Researcher: The target is the ThiamineS protein from Methanosalsum, possibly just one domain of it: MSKKINLKLLMGNKSEKKMDVDDECTYEELLNILDINPETVLVLNNGQAVPLDEIIDSGDLTILKIVSGG

The starting design is an antibody Fv: VH: QVQLVQSGAEVKKPGASVKVSCKASGYTFTFNDIHWVRQAPGQGLEWMGYIKTDNGATEYNQKFKDRVTMTRDTSTSTVYMELSSLRSEDTAVYYCARVVKKRYGMSYWGQGTLVTVSS VL: DVVMTQSPLSLPVTLGQPASISCRSSQSLLDSRGDNLLHWFQQRPGQSPRRLIYKVSKRSSGVPDRFSGSGSGTDFTLKISRVEAEDVGVYYCSQSLHTPPTFGGGTKVEIK

A model of the two together, with the target as the first chain:
């Protein structure tokens, strides 16, 4: 089974993606599919940071680049 | 879609070894661990151990520690469980199961492999 | 090892009636995030186990809403609100907090 997610990427530029993932995809697995280093970003679900080892439970996510030292 | 497809049934004599395969598809193989569980005829479920698919590290139930070996091949997305020094009480259906993370338990299971040990 | 004790061992049920299965663990299943790592599996005759419910009350994909789970700590319950013919099988509780993971002895649900 799969689920649809809507993704906002705020990593310097703003972009949006829609994609399908398996029903037990975690946030860290999503970052791997997108070729994003998990240490460089924060994943938000409804404005709240999520533990990356949890299964994605919302279809509306934001990936935000972390500004180091700031 | 997530699938775990296991190798076919085996008949073995006491003292032999058996190696069961479990081929995974429909997800990123190295992101989820594979556990092995067996079920003797008419009995419940018994955890045997697991293998981390990313690095090959294993943890075995102490009951089987001296007789079980789990390996994986990332190029074919396949896990193997080998049980040696077989006894009649090892007759069981052997299942592989995907674990995304410990906190979610075993989600998808293979179809099972019957291993019969008889003289 | 954590002992998981199910009751009853055999549960004959009339079609359309509710069923309830109890699971008790010998240790708390509450993790550091506040979740109880107690899961329920269904094994239909001749089939592999299938996860019905994880973390006490969360239904897996494709599991009908007549299945519900509750409980905390050491006492847990699986309920089927209206038993259907396809619900025949053996139900297992399982914990994944403590090593090794362990299963209850099973509850056989049958239509009487």
């Amino acid at each position: 089974m799969s689920k649809k997610i809507n993704l906002k990427l705020l990593m310097g530029n703003k972009s949006e993606k829609k994609m399908d993932v398996d029903d037990e995809c975690t946030y860290e697995e999503l970052l791997n599919i997108l070729d994003i280093n998990p240490e460089t970003v924060l994943v938000l679900n409804n404005g709240q940071a999520v533990p990356l080892d949890e299964i994605i439970d919302s279809g509306d996510l934001t990936i935000l680049k972390i500004v180091s030292g700031g | 879609q997530v699938q775990l497809v296991q190798s076919g049934a085996e008949v073995k004599k006491p003292g032999a070894s058996v190696k069961v395969s479990c081929k995974a598809s429909g997800y990123t193989f190295t992101f989820n661990d594979i556990h092995w569980v067996r079920q003797a005829p008419g009995q419940g479920l018994e955890w045997m151990g697991y293998i981390k698919t990313d690095n090959g590290a294993t943890e075995y139930n102490q009951k089987f520690k001296d007789r079980v070996t789990m390996t994986r091949d990332t190029s074919t997305s396949t896990v193997y469980m080998e049980l040696s020094s077989l006894r009649s009480e090892d007759t069981a259906v052997y299942y592989c199961a995907r674990v995304v993370k410990k906190r979610y338990g075993m989600s998808y299971w293979g179809q099972g492999t019957l291993v019969t040990v008889s003289s | 090892d954590v002992v998981m004790t199910q009751s009853p061992l055999s549960l004959p049920v009339t079609l359309g009636q509710p069923a309830s299965i109890s699971c008790r663990s010998s240790q708390s299943l509450l993790d550091s995030r506040g979740d109880n790592l107690l899961h329920w599996f269904q094994q239909r005759p001749g089939q592999s186990p299938r996860r019905l419910i994880y973390k006490v009350s969360k239904r897996s994909s494709g599991v009908p809403d007549r299945f519900s789970g509750s409980g905390s700590g050491t006492d847990f319950t699986l309920k089927i609100s209206r038993v259907e013919a396809e619900d025949v099988g053996v139900y297992y509780c399982s914990q994944s907090l403590h090593t090794p993971p362990t299963f209850g002895g099973g509850t056989k649900v049958e239509i009487k």

Numbering each chain sequentially, how does it sit?

Modeller: Against an acidic surface. Heavy CDR-H3 reaches the target's loops at D22 to E24 and D53 to I55, while CDR-H1 lies along the helix bearing E28 and E29. Light R33 pairs with target D53 and E54, and light R51 with E24. All structures and outcomes here are computed, not measured.

Researcher: The first candidate is heavy T28L/K102P. In CDR-H1, T28 hydrogen-bonds to target E29; in CDR-H3, K102 has no steady contact. How would you classify it?

Modeller: Neutral, as predicted. Leucine keeps a backbone hydrogen bond to E29 and spreads onto target N32 and I33, for no net gain. Proline makes no contact. The starting design remains the template.

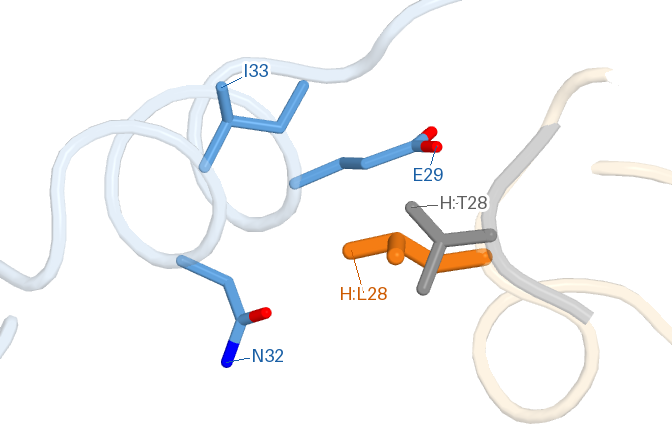
Heavy T28L beside target E29, N32 and I33, with the old side chain gray, the new one orange and target residues blue. Each close-up shows one of several predicted models, with close polar atoms joined by dashes; a bond that most other predictions lack is treated as absent in the text.

Researcher: Heavy R98 forms salt bridges with target D22 and E24. Heavy Y104 rests on E54 and I55 and hydrogen-bonds to the I55 backbone. Does R98Y/Y104L damage binding?

Modeller: It does; predicted binding suffers badly, and no reliable pose emerges. Losing either the charge or the hydrogen-bonding ring could be responsible.

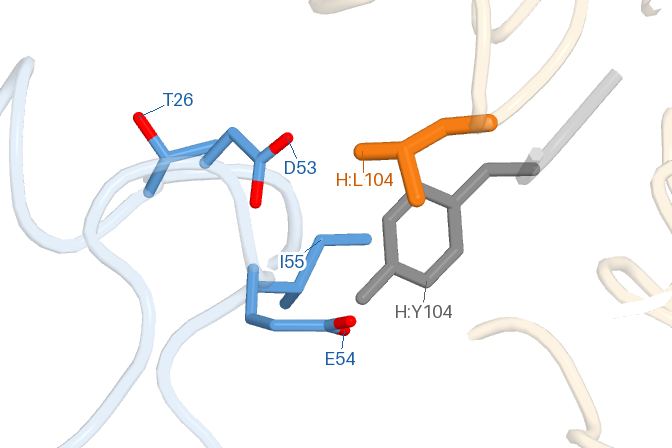
Heavy Y104L near target D53, E54 and I55.

Researcher: Should I expect a boost from heavy T28F/S107G? T28 contacts target E29, and S107 in CDR-H3 hydrogen-bonds to E24.

Modeller: Yes, a boost is likely. Phenylalanine settles on target I33, glycine only grazes E24, and heavy Y108 now leans on E24. The hydrophobic contact may help, though the mutations can't be separated. This becomes the template.

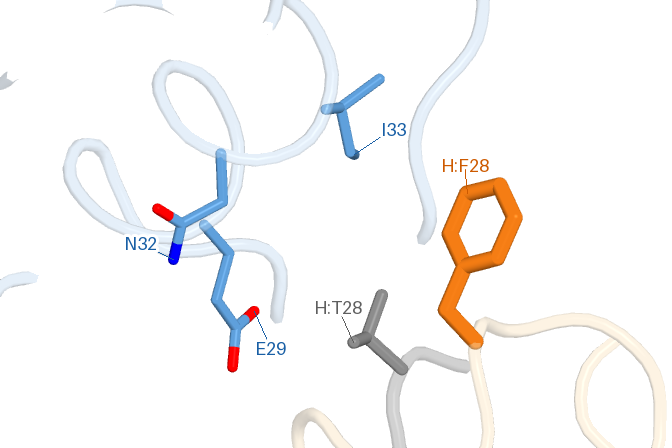
Heavy T28F beside target E29, N32 and I33.

Researcher: How would you class heavy F28T/K101G? F28 lies on target I33, while K101 in CDR-H3 pairs with E28 and touches D53.

Modeller: Affinity-reducing, by prediction. Neither replacement holds a contact, and heavy Q1 leaves target M1. Giving up both hydrophobic packing and a salt bridge probably explains it.

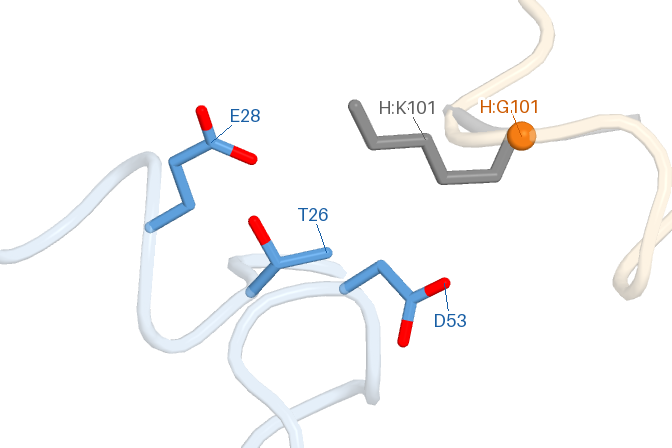
Heavy K101G near target T26, E28 and D53.

Researcher: Is heavy G107K with light Y54F harmful? G107 grazes target E24, and framework Y54 just brushes I55.

Modeller: Yes, modelled binding falls sharply, with no dependable pose. Lysine has a suitable charge but may be too long here; the lost tyrosine hydroxyl could also matter.

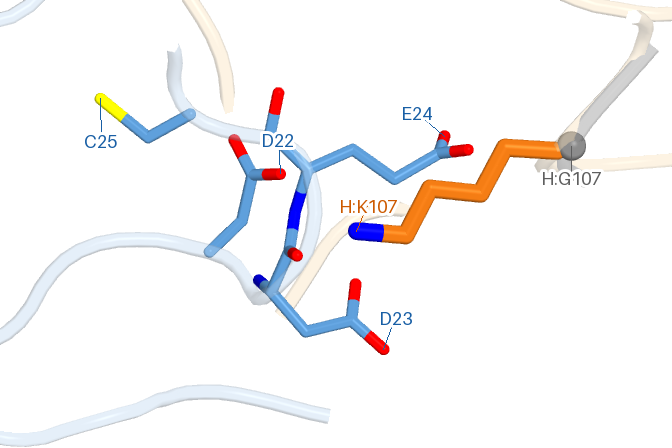
Heavy G107K laid onto the template's pose, near target D22 to C25.

Researcher: Should heavy N32Y/G107S strengthen binding? N32 in CDR-H1 hardly reaches target E29, and G107 hardly reaches E24.

Modeller: Yes, a gain is expected. Tyrosine lies against E24 and E29 and hydrogen-bonds to D22 and E29, while serine regains its bond to E24. Heavy R98 adds a salt bridge to D23, and heavy V100 reaches I55, although heavy Q1, V2 and Y108 shed contacts. Both new hydroxyls plausibly suit these carboxylates. This is the new template.

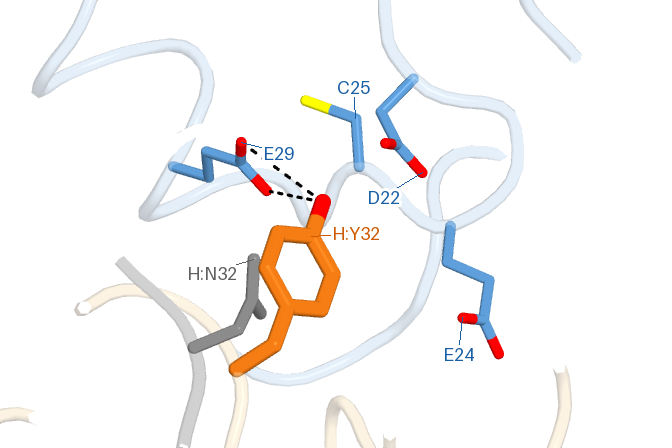
Heavy N32Y among target D22, E24 and E29.

Researcher: Classify heavy R98F with light D35E. R98 now bridges target D22, D23 and E24, and D35 in CDR-L1 sits near the like-charged E54.

Modeller: Strongly affinity-reducing in the prediction, and the pose is uncertain. Phenylalanine cannot balance that acidic cluster, and glutamate retains a potentially repulsive charge.

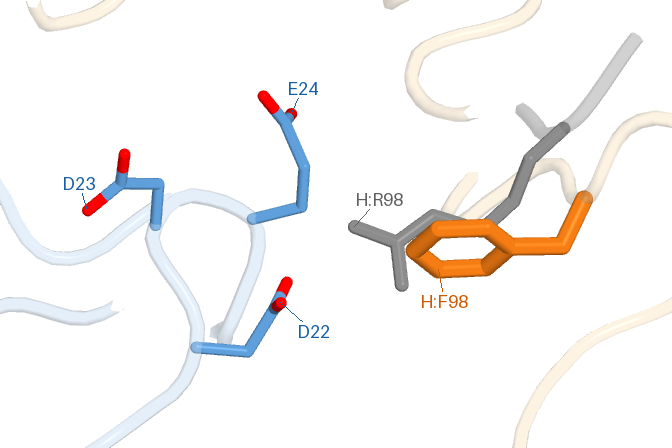
Heavy R98F facing target D22, D23 and E24.

Researcher: Does heavy G26P/F28L/K102P with light L97E hurt? F28 rests on target I33; the others, in CDR-H1, CDR-H3 and CDR-L3, have no steady contact.

Modeller: It doesn't; predicted binding improves. Leucine covers both E29 and I33, and the other new residues stay clear of the target. Heavy R103 and light K55 lose salt bridges to E54, and heavy Y104 loses a hydrogen bond to it, so contacts don't readily explain the gain. The prolines may steady their loops. All these mutations enter the template.

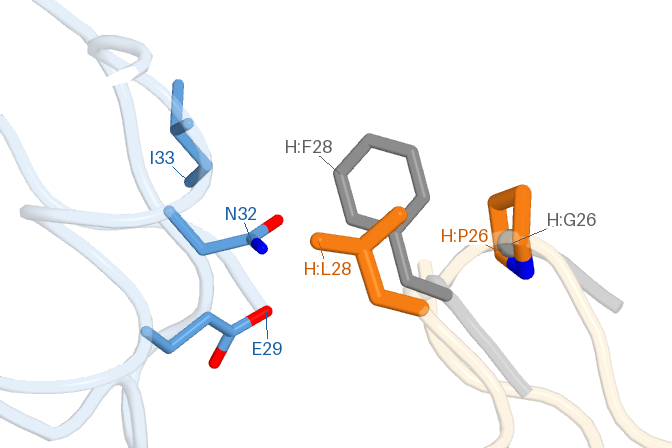
Heavy F28L and G26P near target E29, N32 and I33.

Researcher: Should I expect a boost from heavy L28I/V100R? L28 touches target E29 and I33, and V100 in CDR-H3 sits against E24 and I55.

Modeller: No, expect a steep decline and no trustworthy pose. Arginine may overfill valine's space despite the nearby acids, though isoleucine's different branching could contribute.

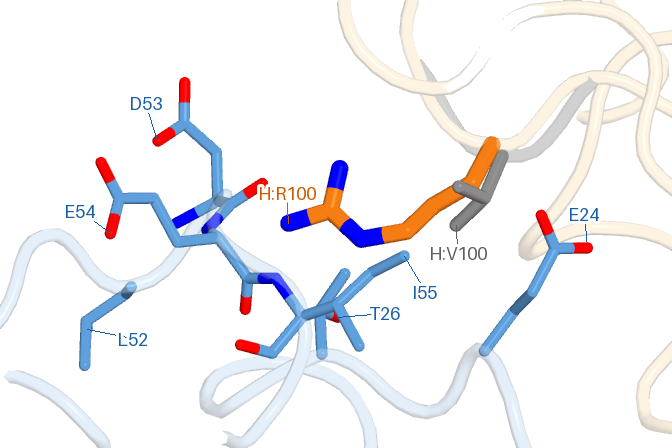
Heavy V100R laid onto the template's pose, near target E24, T26 and I55.

Researcher: Where does heavy F31Y/Y32F fall? In CDR-H1, F31 lies on target E28, E29 and N32. Y32 rests on E24 and E29 and hydrogen-bonds to E29.

Modeller: It is predicted to reduce affinity. Y31 gains a hydrogen bond to target N32 but leaves E28, F32 keeps only E24, and heavy K101 loses its salt bridge to E28. The hydroxyl seems better placed at 32, though both rings change together.

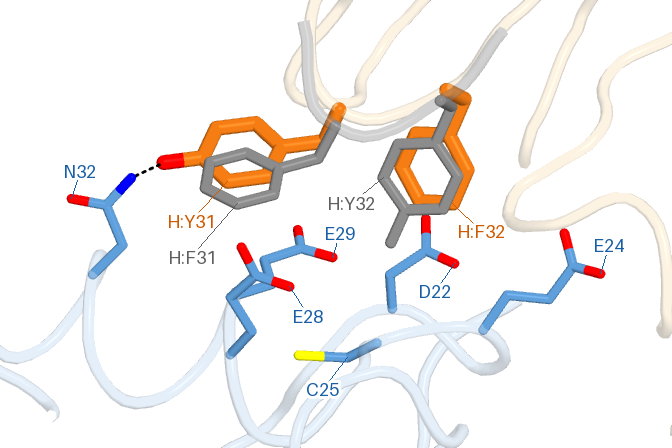
Heavy Y32F and F31Y near target E24, E28, E29 and N32.

Researcher: Does heavy P26G/Y104A/S107N with light L38V damage binding? Y104 holds target I55 and S107 bonds to E24. Neither P26 nor L38, in CDR-L1, makes steady contact.

Modeller: It does, severely, in the prediction, leaving no clear pose. Removing the ring from I55 is a plausible cause, but any of these mutations could contribute.

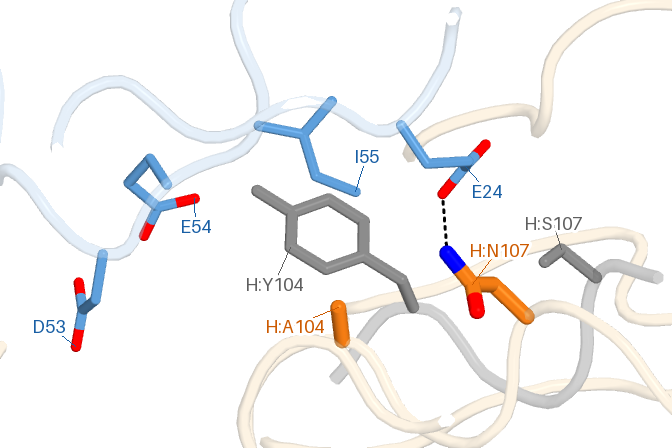
Heavy Y104A and S107N near target E24, E54 and I55.

Researcher: Would heavy Y104M with light S61H help? Y104 packs against target I55 and bonds to its backbone, and S61 in CDR-L2 touches M1.

Modeller: No, expect a large drop, without a settled pose. Methionine is hydrophobic but, like leucine and alanine, lacks tyrosine's ring and hydroxyl. Histidine might also crowd M1.

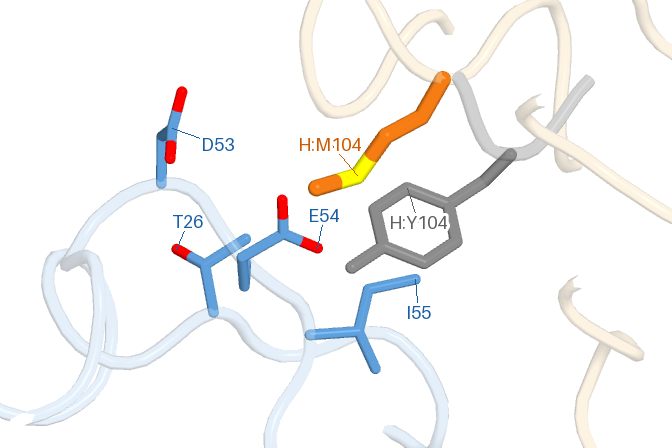
Heavy Y104M near target D53, E54 and I55.

Researcher: Classify heavy R98Y/S107A. R98 pairs with target D22, D23 and E24, and S107 bonds to E24.

Modeller: Computed affinity is much lower, and the placement unreliable. An earlier template does without serine's hydroxyl, so I suspect the missing positive charge more.

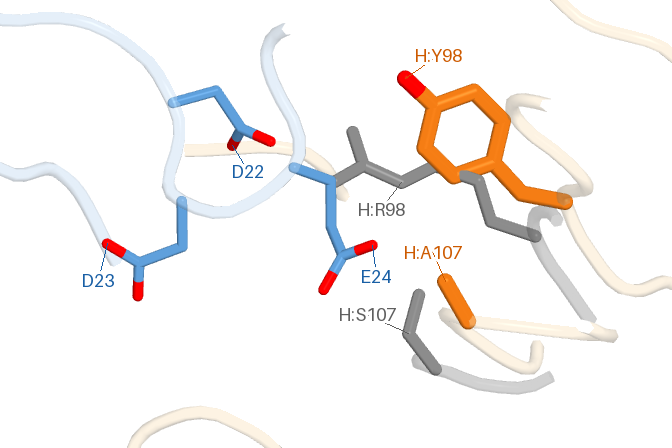
Heavy R98Y and S107A beside target D22, D23 and E24.

Researcher: Is heavy L28F/R98Y damaging? L28 covers target E29 and I33, and R98 meets the same acidic cluster.

Modeller: Yes, predicted binding suffers greatly, with no convincing pose. Phenylalanine at 28 is compatible with earlier templates, which again suggests the arginine is what matters.

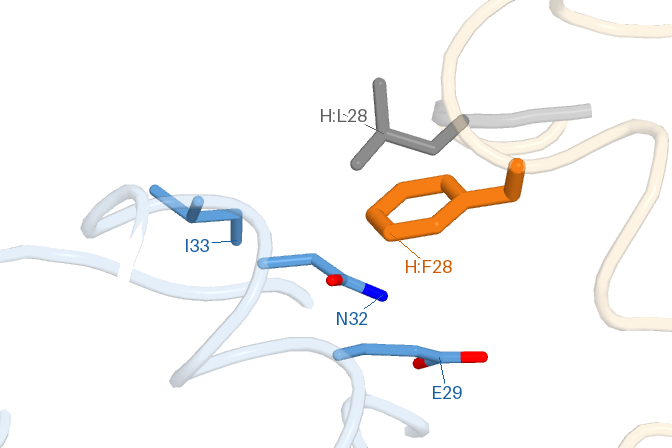
Heavy L28F beside target E29, N32 and I33.

Researcher: Should I expect a boost from heavy Y32N with light P101W? Y32 lies on target E24 and E29 and bonds to E29; P101 in CDR-L3 has no steady contact.

Modeller: No, expect a large decline. Neither new residue holds the target, and heavy V100 leaves I55, although heavy R103 regains its salt bridge to E54. Asparagine is probably too short to replace tyrosine, and tryptophan might disturb its own loop.

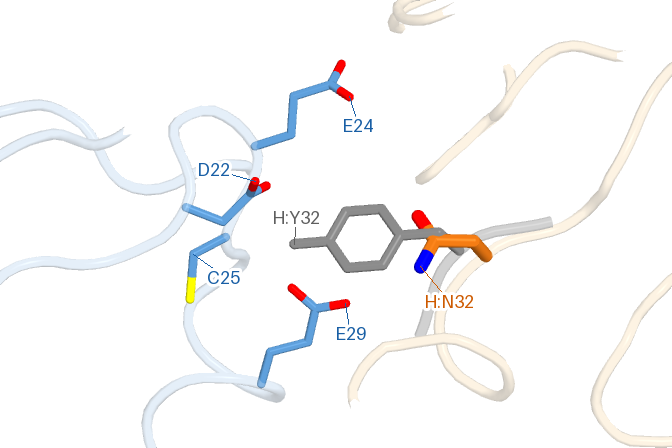
Heavy Y32N near target D22, E24 and E29.

Researcher: Which design comes out best overall?

Modeller: The template carrying heavy G26P/T28L/N32Y/K102P and light L97E. It is predicted to bind far better than the start, with a confidently modelled interface: VH: QVQLVQSGAEVKKPGASVKVSCKASPYLFTFYDIHWVRQAPGQGLEWMGYIKTDNGATEYNQKFKDRVTMTRDTSTSTVYMELSSLRSEDTAVYYCARVVKPRYGMSYWGQGTLVTVSS VL: DVVMTQSPLSLPVTLGQPASISCRSSQSLLDSRGDNLLHWFQQRPGQSPRRLIYKVSKRSSGVPDRFSGSGSGTDFTLKISRVEAEDVGVYYCSQSEHTPPTFGGGTKVEIK

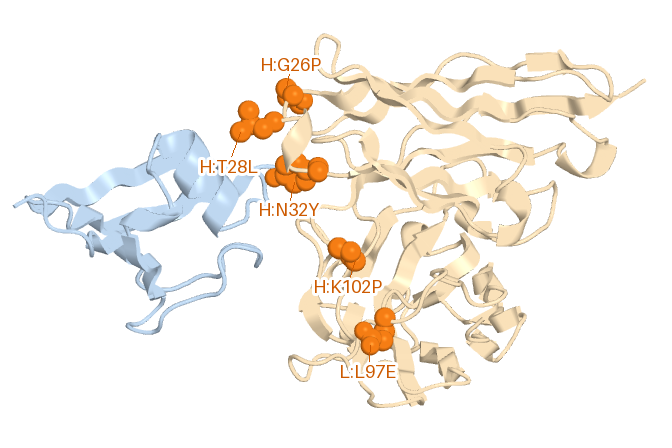
The whole final complex, with the target pale blue, the binder pale orange and side chains that differ from the start as orange spheres.

Researcher: So what does this target want from a binder?

Modeller: The predictions favor positive charges placed against its acids: heavy R98 at D22 to E24, heavy K101 at E28, light R33 at D53 and E54, and light R51 at E24. They favor tyrosine at heavy 32 for E24 and E29, and at heavy 104 for I55, where it offers both packing and hydrogen bonding. Along the helix, they favor phenylalanine at heavy 31 and leucine, or perhaps phenylalanine, at heavy 28 over I33. Beside E24, heavy 100 and 107 seem to need compact side chains, such as valine and serine.

They argue against an aromatic in place of R98, against losing K101 or the tyrosines at heavy 32 and 104, and against long basic residues at heavy 100 or 107, however attractive the charge looks. Because the mutations always come in groups, each single-position preference remains an inference.